The target is NAD(+) diphosphatase from Corynebacterium argentoratense, an enzyme that splits NAD(H) into two mononucleotides; the sequence used here may be one domain of it. The binder is a nanobody, and residues are numbered sequentially along each chain, not by an antibody scheme. Every structure here is computed, and every reported effect rests on an interface score from a structure prediction model, not on a measurement.

Target sequence: MDADPQETYPRIDPAIIVAVRNKDTLLMARNAQRPGFFSLIAGYVSVEETIEDTVARELMEETGLRCHNVQYWGSQPWRNNTLMLGFFADSDGVVVGEPDGELEEIRWMTRHDIEALGKEQLPNPASIARRMINEWIHDQPRRP

Starting nanobody: EVQLVESGGGLVQAGGSLRLSCVASGITDGLDDMAWYRQPPGNERDWVATIFGDSTDYADSVKGRFTVSRDNAKNTLYLQMNSLEPEDTATYYCWDDFYVIWGQGTLVTVSS

The predicted pose of the binder on its target:
């Protein structure tokens, strides 16, 4: 059966969002454009890039950090045909590159630190960012 | 090419009401993940209200008095402000989290 000549398929733009762990802390980032608001590292997949490579590239560009143990968590459709792809990753916390200046502040936050933030300082509870943060908060803290 | 333009600000007496509009040009996928902020004279921008999917949320200081809503046919986000107090005096800004963009603001002055 021939395709309808008017038939189109939507273009889906993949983007990653990554929750980066170091010991009992989570990497939280504040965009210079939105005062007081903390979220996770995110960015679009570039031409000819795998989503795993995007995680590493966006993290390096925005924070100067390396990551490892990149694990897919889940996804969420977003506006303008964007598909957000969520990952957890680990980092040793050593800054080895120069951040690109997009973020105003980067903090390694404990569960207590995040729980002390006001609701206006965190992503909306239904967002992939907030669900990933909550997933980490309710996971068991590591013990020596 | 995406722009947010707020309007509807002005001078109003305490106890009064205003409705602010934020017209979003260049957005074709519907309004979502948007917020209102306000900046009182000499202060930082403070969060006022957010719309995300079917959810809305409000700062404690405005809860019960302000309502955020949208009309996708007009590409417009609204803030209905009731029972205004002098402490609500500020420049009000529309924010779009997806496009990472602010509007230019609209001034609301509440006199006693």
């Amino acid at each position: 059966m021939d395709a309808d000549p008017q038939e189109t398929y939507p273009r889906i733009d993949p983007a990653i969002i990554v929750a980066v762990r170091n010991k009992d802390t989570l990497l939280m980032a504040r965009n210079a454009q939105r005062p007081g608001f903390f979220s996770l590292i995110a960015g679009y997949v570039s031409v000819e890039e795998t989503i795993e490579d995007t995680v590493a590239r966006e993290l390096m560009e925005e924070t100067g950090l390396r990551c490892h143990n990149v694990q897919y968590w889940g996804s969420q459709p977003w506006r303008n045909n964007t598909l957000m792809l969520g990952f957890f990753a680990d980092s040793d916390g050593v800054v080895v590159g120069e951040p690109d200046g997009e973020l105003e502040e980067i903090r390694w936050m404990t569960r207590h630190d995040i729980e002390a933030l006001g609701k206006e300082q965190l992503p909306n509870p239904a967002s992939i960012a907030r669900r990933m943060i909550n997933e980490w908060i309710h996971d068991q803290p590591r013990r020596p | 090419e995406v722009q947010l333009v707020e309007s509807g600000g002005g001078l109003v007496q305490a106890g009064g009401s205003l409705r602010l509009s934020c017209v979003a040009s260049g957005i074709t996928d519907g309004l979502d993940d948007m917020a209102w902020y306000r900046q009182p004279p000499g202060n930082e921008r403070d969060w006022v209200a957010t719309i995300f999917g079917d959810s809305t949320d409000y700062a404690d200081s405005v809860k019960g008095r302000f309502t955020v809503s949208r009309d996708n046919a007009k590409n417009t986000l609204y803030l209905q402000m009731n029972s205004l107090e002098p402490e609500d005096t500020a420049t009000y800004y529309c924010w779009d989290d997806f496009y990472v963009i602010w509007g230019q603001g609209t001034l609301v002055t509440v006199s006693s």

In the starting model, the nanobody faces a patch of the target that is rich in positive charge. Target Arg79 sits at its centre, on a strand beside Trp78 and next to Asn80. Target Arg34 and Gln33 lie on one loop, Asn124, Ala126 and Ser127 on another, and Lys119 on a helix. The binder answers with acids: Asp29 in CDR1 and Asp96 in CDR3 form salt bridges with Arg79, Asp97 in CDR3 pairs with Arg34, and Asp57 in CDR2 pairs with Lys119. Two aromatic residues add contact area, Phe98 in CDR3 against Trp78, Arg79 and Asn80, and Phe52 in CDR2 against the Asn124 to Ser127 loop. This design is the first parent.

## Variant 1: positions 29, 53 and 97

What happens when p.Asp29Asn in CDR1, p.Gly53Pro in CDR2 and p.Asp97Glu in CDR3 are made together?

Result: The variant ranks far lower, and the parent stays. In the parent, Asp29 bridges to Arg79 and hydrogen-bonds to the backbone of Asn80, Asp97 pairs with Arg34, and Gly53 has no steady contact. The model finds no reliable pose for the variant, so there are no new contacts to compare. Asn29 is neutral and cannot keep the salt bridge, which may contribute, but the three swaps are not separated.

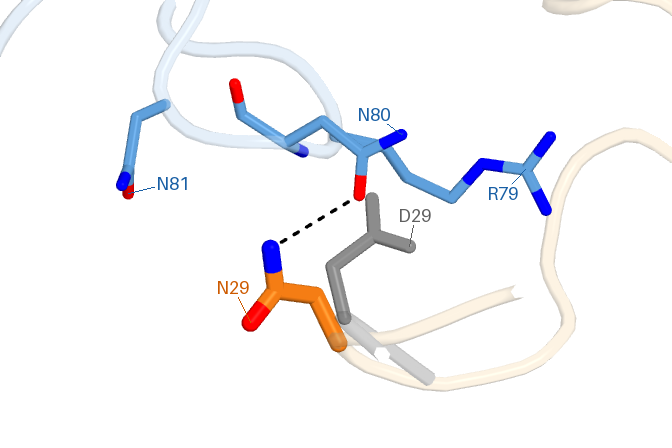
The p.Asp29Asn swap near target residues Arg79, Asn80 and Asn81, with the old side chain in gray, the new one in orange and the target's residues in blue. These views use one predicted model apiece and draw its polar contacts as dashes; only those that persist from model to model count as bonds in the text.

## Variant 2: positions 32, 52 and 96

Can the parent take p.Asp32Glu in CDR1, p.Phe52His in CDR2 and p.Asp96Trp in CDR3?

Result: The combination is predicted to be strongly harmful, so the parent is unchanged. Asp32 lies against Arg79 and bonds to it through its own backbone, Phe52 covers Asn124, Ala126 and Ser127, and Asp96 bridges to Arg79. The prediction does not settle on a pose with the new residues. Trp96 carries no charge to offer Arg79, a likely part of the problem.

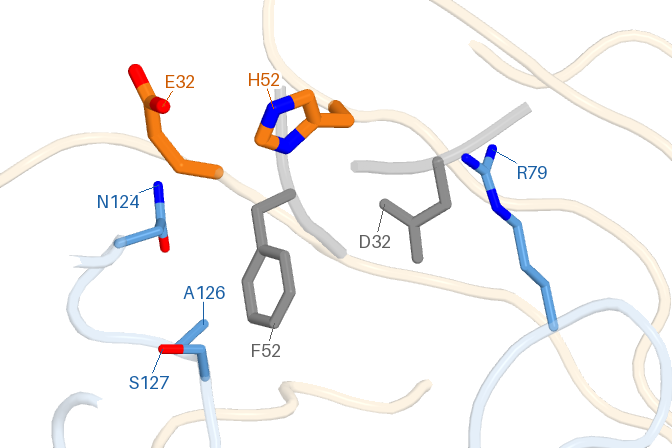
The p.Phe52His and p.Asp32Glu swaps, shown with target residues Arg79, Asn124, Ala126 and Ser127.

## Variant 3: positions 29, 96 and 98

What if p.Asp29Asn is combined with two CDR3 swaps, p.Asp96Ala and p.Phe98Asn?

Result: Predicted affinity is much lower, and the parent is kept. Asp29 and Asp96 both form salt bridges with Arg79, while Phe98 rests on Trp78, Arg79 and Asn80. No dependable pose emerges for the variant. Two negative charges facing Arg79 are removed at once, which plausibly weakens the attraction there, although the loss of the Phe98 ring could matter as much.

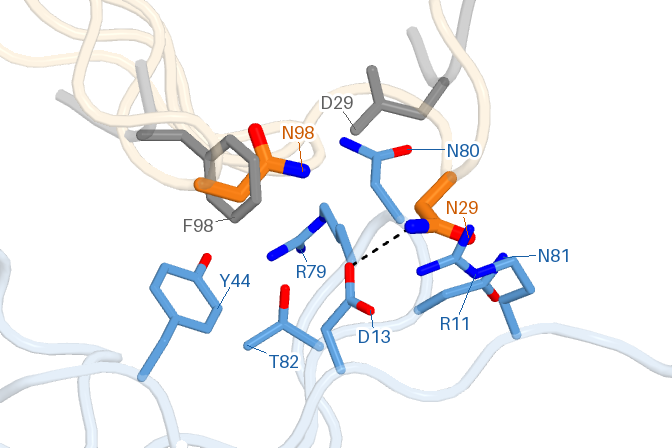
The p.Phe98Asn and p.Asp29Asn swaps, shown with nearby target residues including Arg79, Asn80 and Tyr44.

## Variant 4: positions 34, 97, 98 and 99

How does the parent respond to p.Met34Leu in CDR1 with p.Asp97Arg, p.Phe98Glu and p.Tyr99Asn in CDR3?

Result: This set is predicted to destabilize the complex severely, and the parent remains in place. Met34 and Tyr99 have only marginal contact with the target, whereas Asp97 bridges to Arg34 and Phe98 covers Trp78, Arg79 and Asn80. The variant yields no trustworthy pose. Arg97 would bring positive charge to a spot where the parent pairs with positive Arg34, so repulsion is a reasonable suspect.

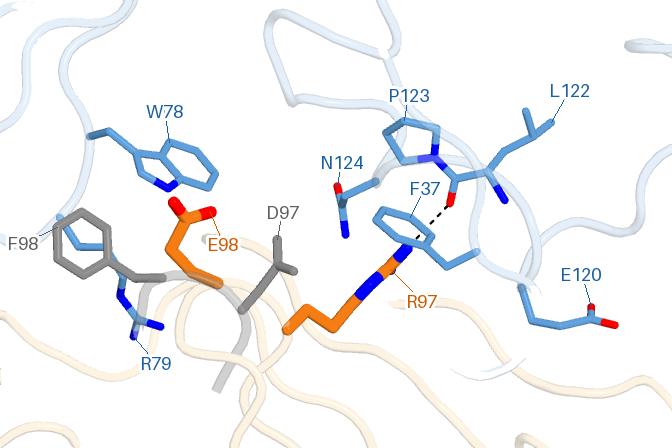
The p.Phe98Glu and p.Asp97Arg swaps, shown with target residues Phe37, Trp78, Arg79, Glu120, Leu122, Pro123 and Asn124.

## Variant 5: positions 29, 32 and 98

Do p.Asp29Gln and p.Asp32Trp in CDR1 work alongside p.Phe98Thr in CDR3?

Result: They are computed to be highly unfavorable as a group, and the parent does not change. All three positions meet Arg79 in the parent: Asp29 by a salt bridge, Asp32 by its backbone and by contact, Phe98 by its ring. The model again cannot place the variant with confidence. Thr98 is small and has no aromatic ring, so it probably covers Trp78 less well.

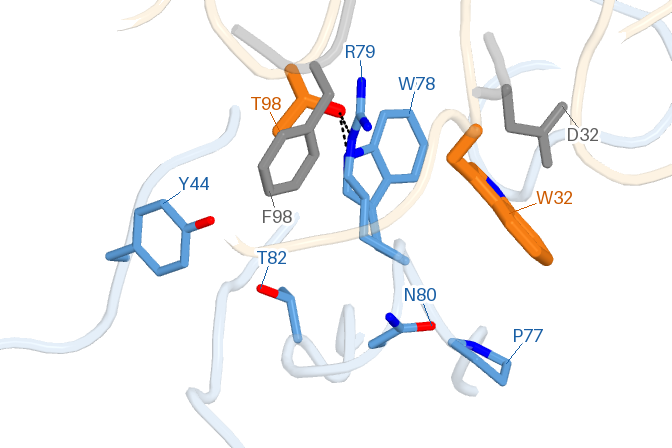
The p.Phe98Thr and p.Asp32Trp swaps, shown with target residues including Trp78, Arg79 and Asn80.

## Variant 6: positions 52, 97, 98 and 99

What is the effect of p.Phe52Gly in CDR2 together with p.Asp97Glu, p.Phe98Tyr and p.Tyr99Glu in CDR3?

Result: The variant ranks far below the parent, which is retained. Glu97 keeps the charge that pairs with Arg34, and Tyr98 keeps an aromatic ring, so those two swaps look mild on paper. Gly52, however, has no side chain to cover Asn124, Ala126 and Ser127 as Phe52 does. That loss may contribute, but with no reliable pose the contacts cannot assign the blame.

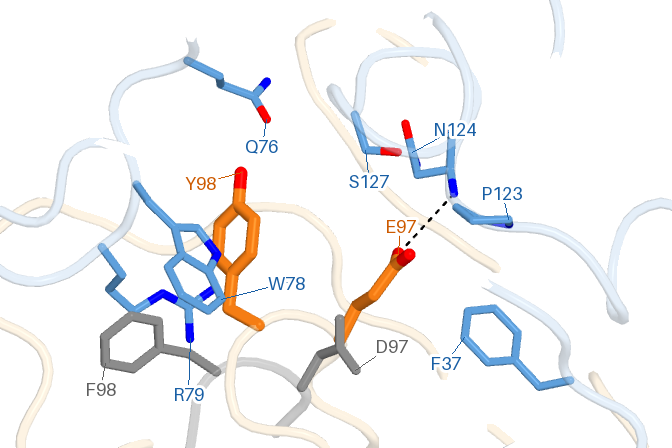
The p.Phe98Tyr and p.Asp97Glu swaps, shown with target residues including Phe37, Trp78, Arg79 and Asn124.

## Variant 7: positions 29, 33 and 96

Can CDR1 take p.Asp29Asn and p.Asp33Gly while CDR3 takes p.Asp96Glu?

Result: The trio is predicted to be very harmful, and the parent stands. Asp33 hydrogen-bonds to Trp78 and touches Arg79, while Asp29 and Asp96 bridge to Arg79. Glu96 keeps its charge, yet no steady pose appears. Gly33 has no side chain with which to hold Trp78, one possible cause among three.

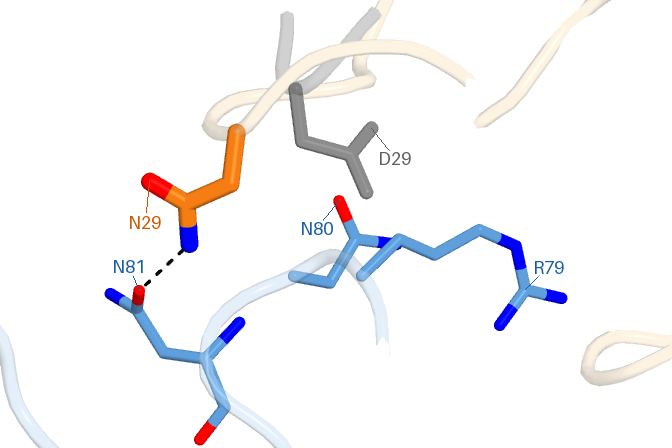
The p.Asp29Asn swap, shown with target residues Arg79, Asn80 and Asn81.

## Variant 8: positions 30, 33, 97 and 100

What do p.Gly30Ser and p.Asp33Ser in CDR1 do when joined by p.Asp97Glu and p.Val100Phe in CDR3?

Result: The variant is computed to be favorable, by a clear margin, and becomes the new parent with all four swaps. Much of the old interface survives. Ser30 keeps the backbone hydrogen bond to Arg79, Ser33 keeps the hydrogen bond to Trp78 but loses contact with Arg79, and Glu97 keeps the salt bridge with Arg34. The visible gain is at Phe100, which touches Asn31 as well as Gln33, where Val100 met Gln33 alone. Its larger side chain probably helps, though no variant isolates it.

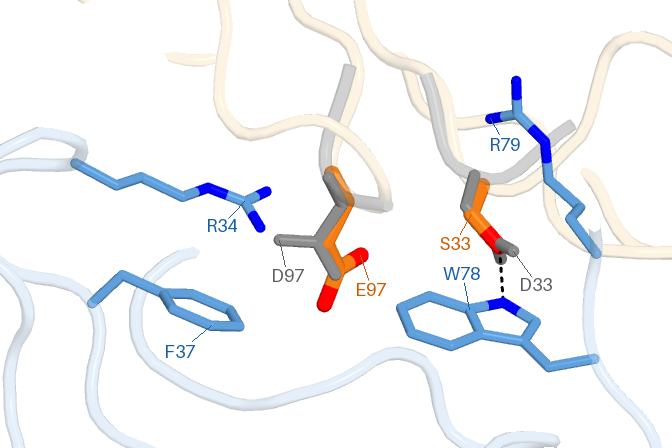
The p.Asp33Ser and p.Asp97Glu swaps, shown with target residues Arg34, Phe37, Trp78 and Arg79.

## Variant 9: positions 52, 53 and 98

How does the new parent respond to p.Phe52Leu and p.Gly53Pro in CDR2 with p.Phe98Tyr in CDR3?

Result: Predicted affinity is much higher, and all three swaps are carried into the next parent. The pose shifts. Leu52 leaves the Asn124 to Ser127 loop and meets Trp78, while Pro53, at a formerly idle position, touches Pro77 and Trp78. Tyr98 contacts Arg79, hydrogen-bonds to Asn80 and reaches Arg34 through its backbone. In the framework, Asp46 gains a salt bridge with Lys119, while Tyr37 loses its hydrogen bond to Arg34. Nonpolar Leu52 and Pro53 suit the Pro77 and Trp78 surface, a likely part of the gain.

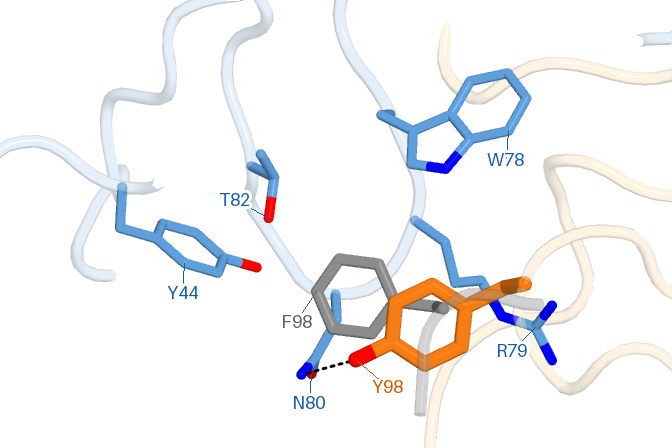
The p.Phe98Tyr swap, shown with target residues Tyr44, Trp78, Arg79, Asn80 and Thr82.

## Variant 10: positions 33, 52, 53 and 57

What if CDR1 takes p.Ser33Pro and CDR2 takes p.Leu52Pro, p.Pro53Asp and p.Asp57Ser?

Result: The set is predicted to destabilize the complex strongly, and the parent holds. In the shifted pose, Ser33 hydrogen-bonds to the backbone of Arg79, Leu52 and Pro53 cover Trp78, and Asp57 touches Ala126 and bridges to Arg131. The variant has no reliable pose. Asp53 puts a charge where the parent offers a nonpolar surface to Pro77 and Trp78, a plausible mismatch.

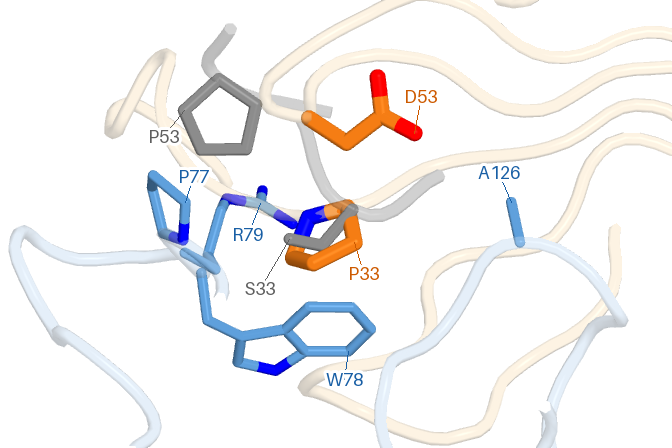
The p.Pro53Asp and p.Ser33Pro swaps, laid onto the earlier design's pose, with target residues Pro77, Trp78, Arg79 and Ala126.

## Variant 11: positions 30, 33, 97 and 99

Does the parent tolerate p.Ser30Gly and p.Ser33Gly in CDR1 with p.Glu97Asp and p.Tyr99Asp in CDR3?

Result: The variant ranks clearly lower, and the parent is kept. This time there is a pose to read. Gly30 keeps its backbone bond to Arg79, but Gly33 has little left to touch. Glu97 contacts Phe37, Pro123 and Asn124 in the parent; Asp97 keeps only a hydrogen bond to Asn124, probably because its side chain is shorter. Asp99 gains a salt bridge with Arg79, but Asp29 loses its own.

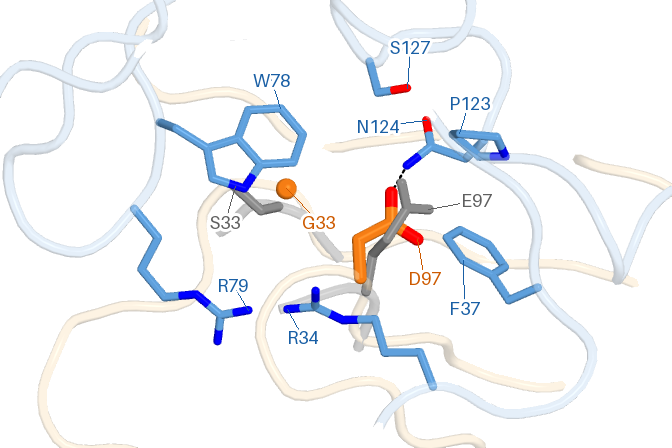
The p.Glu97Asp and p.Ser33Gly swaps, shown with target residues including Arg34, Phe37, Arg79, Pro123 and Asn124.

## Variant 12: positions 29, 55 and 99

What do p.Asp29Asn in CDR1, p.Ser55Gly in CDR2 and p.Tyr99Asp in CDR3 do together?

Result: They are computed to be very unfavorable, and the parent stays. Asn29 gives up the salt bridge with Arg79 for a hydrogen bond to Asn80. Asp99 sits only at the edge of Gln33 and Arg79, and position 55 has no steady contact before or after. Arg79 appears to lose one charged partner without gaining another, which may explain part of the drop.

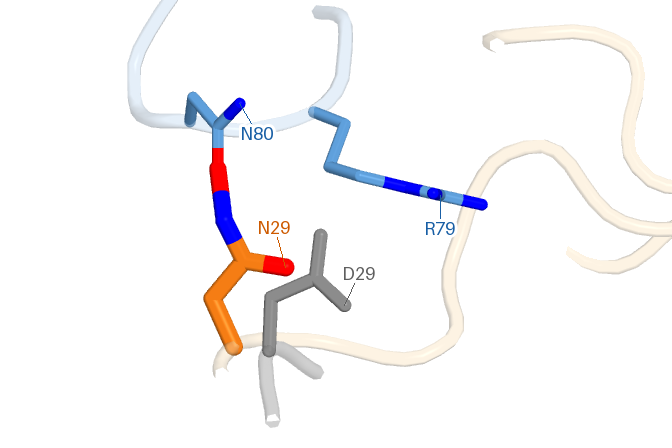
The p.Asp29Asn swap, shown with target residues Arg79 and Asn80.

## Variant 13: positions 31, 53, 97 and 99

Can the parent accept p.Leu31Gln in CDR1, p.Pro53Met in CDR2, and p.Glu97Tyr with p.Tyr99Trp in CDR3?

Result: The combination is predicted to be severely harmful, so the parent is unchanged. Leu31 contributes little, but Pro53 covers Pro77 and Trp78, Tyr99 touches Arg79, and Glu97 hydrogen-bonds to Asn124 while lying against Phe37 and Pro123. No stable pose is found. Tyr97 is bulkier and uncharged, so it may fit poorly in Glu97's place.

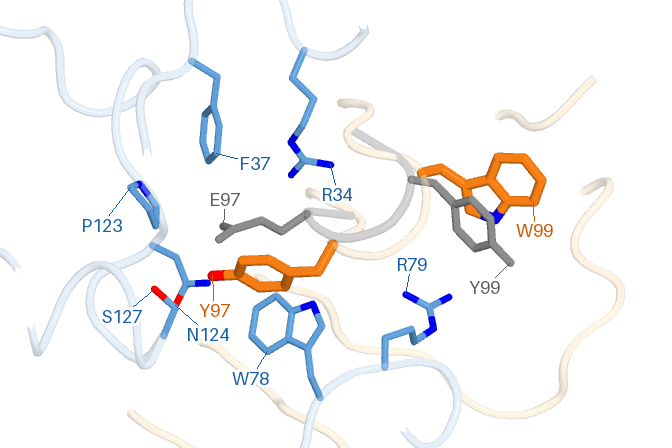
The p.Glu97Tyr and p.Tyr99Trp swaps, laid onto the earlier design's pose, with target residues including Arg34, Phe37, Arg79 and Asn124.

## Variant 14: positions 32, 50 and 100

What follows from p.Asp32Glu in CDR1, p.Thr50Ile in CDR2 and p.Phe100Pro in CDR3?

Result: The variant ranks far lower, leaving the parent in place. Asp32 meets Arg79, Thr50 hydrogen-bonds to Asn124 and touches Ala126, and Phe100 covers Arg34, Pro35 and Phe37. The model offers no confident placement for the replacements. The Ile50 side chain cannot form a hydrogen bond with Asn124, which may be one cost among several.

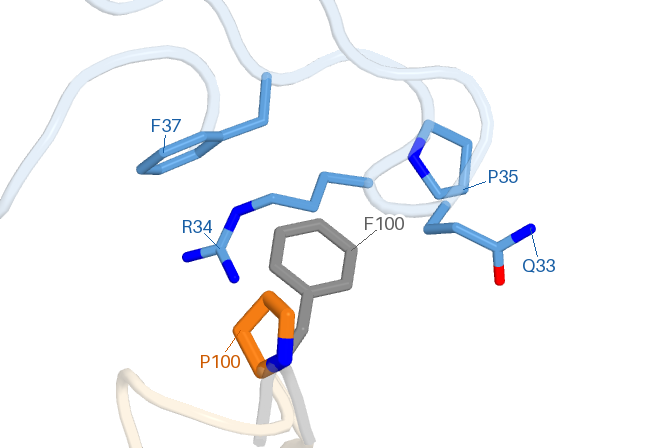
The p.Phe100Pro swap, laid onto the earlier design's pose, with target residues Gln33, Arg34, Pro35 and Phe37.

## Variant 15: positions 33, 99 and 100

Is there room for p.Ser33Trp in CDR1 beside p.Tyr99Trp and p.Phe100Ile in CDR3?

Result: Predicted affinity is much lower, and the parent remains. Ser33 is a small residue that touches Trp78 and Arg79 and hydrogen-bonds to the backbone of Arg79. Tyr99 meets Arg79, and Phe100 covers Arg34, Pro35 and Phe37. The variant has no dependable pose. Trp33 is far larger than Ser33 and may crowd the contact.

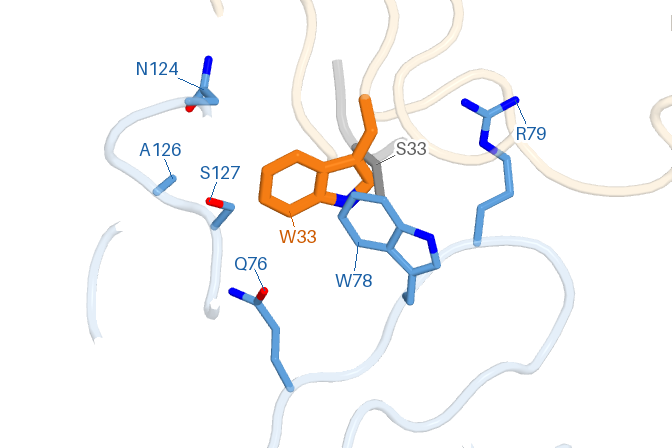
The p.Ser33Trp swap, shown with target residues Gln76, Trp78, Arg79, Asn124, Ala126 and Ser127.

## Variant 16: positions 29, 57 and 99

What does p.Asp57Tyr in CDR2 do alongside p.Asp29Asn in CDR1 and p.Tyr99Asp in CDR3?

Result: The trio is predicted to stabilize the complex, a clear gain, and all three swaps are carried forward. Asn29 exchanges its salt bridge with Arg79 for a hydrogen bond to Asn80, but Asp99 now bridges to Arg79, and so does Asp32. Tyr57 gives up the salt bridge with Arg131 yet still lies against Arg131 and Ala126. The new acidic partners for Arg79 probably offset the loss at position 29. Variant 12 shares the swaps at 29 and 99 but differs at both 55 and 57, so Tyr57 cannot be given sole credit.

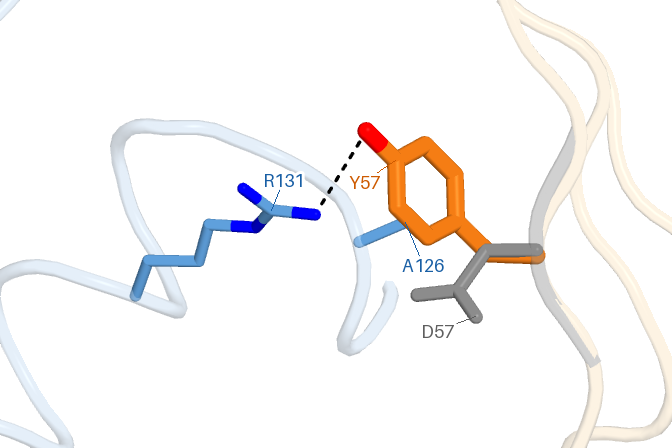
The p.Asp57Tyr swap, shown with target residues Ala126 and Arg131.

## The overall best

The design from variant 16 is the overall best, ranking far above the starting nanobody, with a confidently predicted interface.

Final nanobody: EVQLVESGGGLVQAGGSLRLSCVASGITNSLDSMAWYRQPPGNERDWVATILPDSTYYADSVKGRFTVSRDNAKNTLYLQMNSLEPEDTATYYCWDEYDFIWGQGTLVTVSS

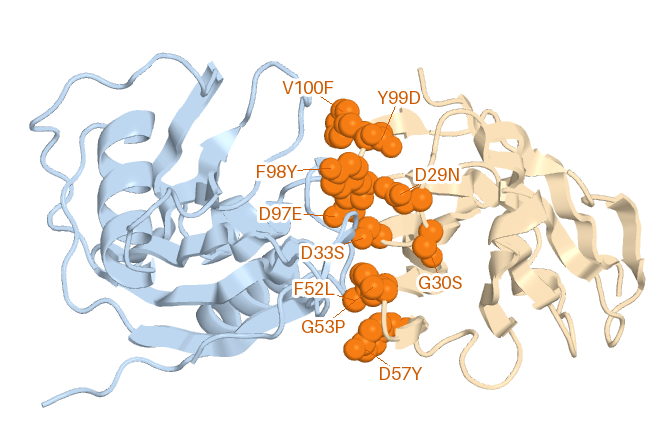
The whole final complex, with the target in pale blue, the binder in pale orange and the side chains that differ from the start as orange spheres.

## What this target wants from a binder

The predictions favor acidic side chains around target Arg79. In the final model, Asp32, Asp96 and Asp99 all bridge to it. Asn29 is accepted only in the variant where Asp99 and Asp32 both do so, and it fails in four other combinations. Replacing Asp96 with Ala, Trp or even Glu always accompanies a large drop, though never alone.

Position 97 favors Glu, which reaches Phe37, Pro123 and Asn124; Arg and Tyr appear only in failing sets. Position 98 favors an aromatic residue, with Tyr in the best design, while Asn, Glu and Thr all fare badly in company. Phe100 suits the surface of Arg34, Pro35 and Phe37, and neither Pro nor Ile replaces it successfully in the sets tried.

In CDR2, the predictions favor nonpolar Leu52 and Pro53 against Pro77 and Trp78, Thr50 beside Asn124, and Tyr57 against Ala126 and Arg131. Position 33 favors small, polar Ser over Gly, Pro or Trp. In the framework, Asp46 pairs with Lys119 and Arg45 with Glu120, so both are worth keeping.

What to avoid is positive charge facing Arg34, loss of acids near Arg79, and charge against the Pro77 and Trp78 surface. Because every variant combines several swaps, these are leanings rather than rules. The same swap can also fail in one setting and sit in a higher-ranking design in another, as p.Asp97Glu, p.Gly53Pro, p.Phe98Tyr and p.Tyr99Asp all show.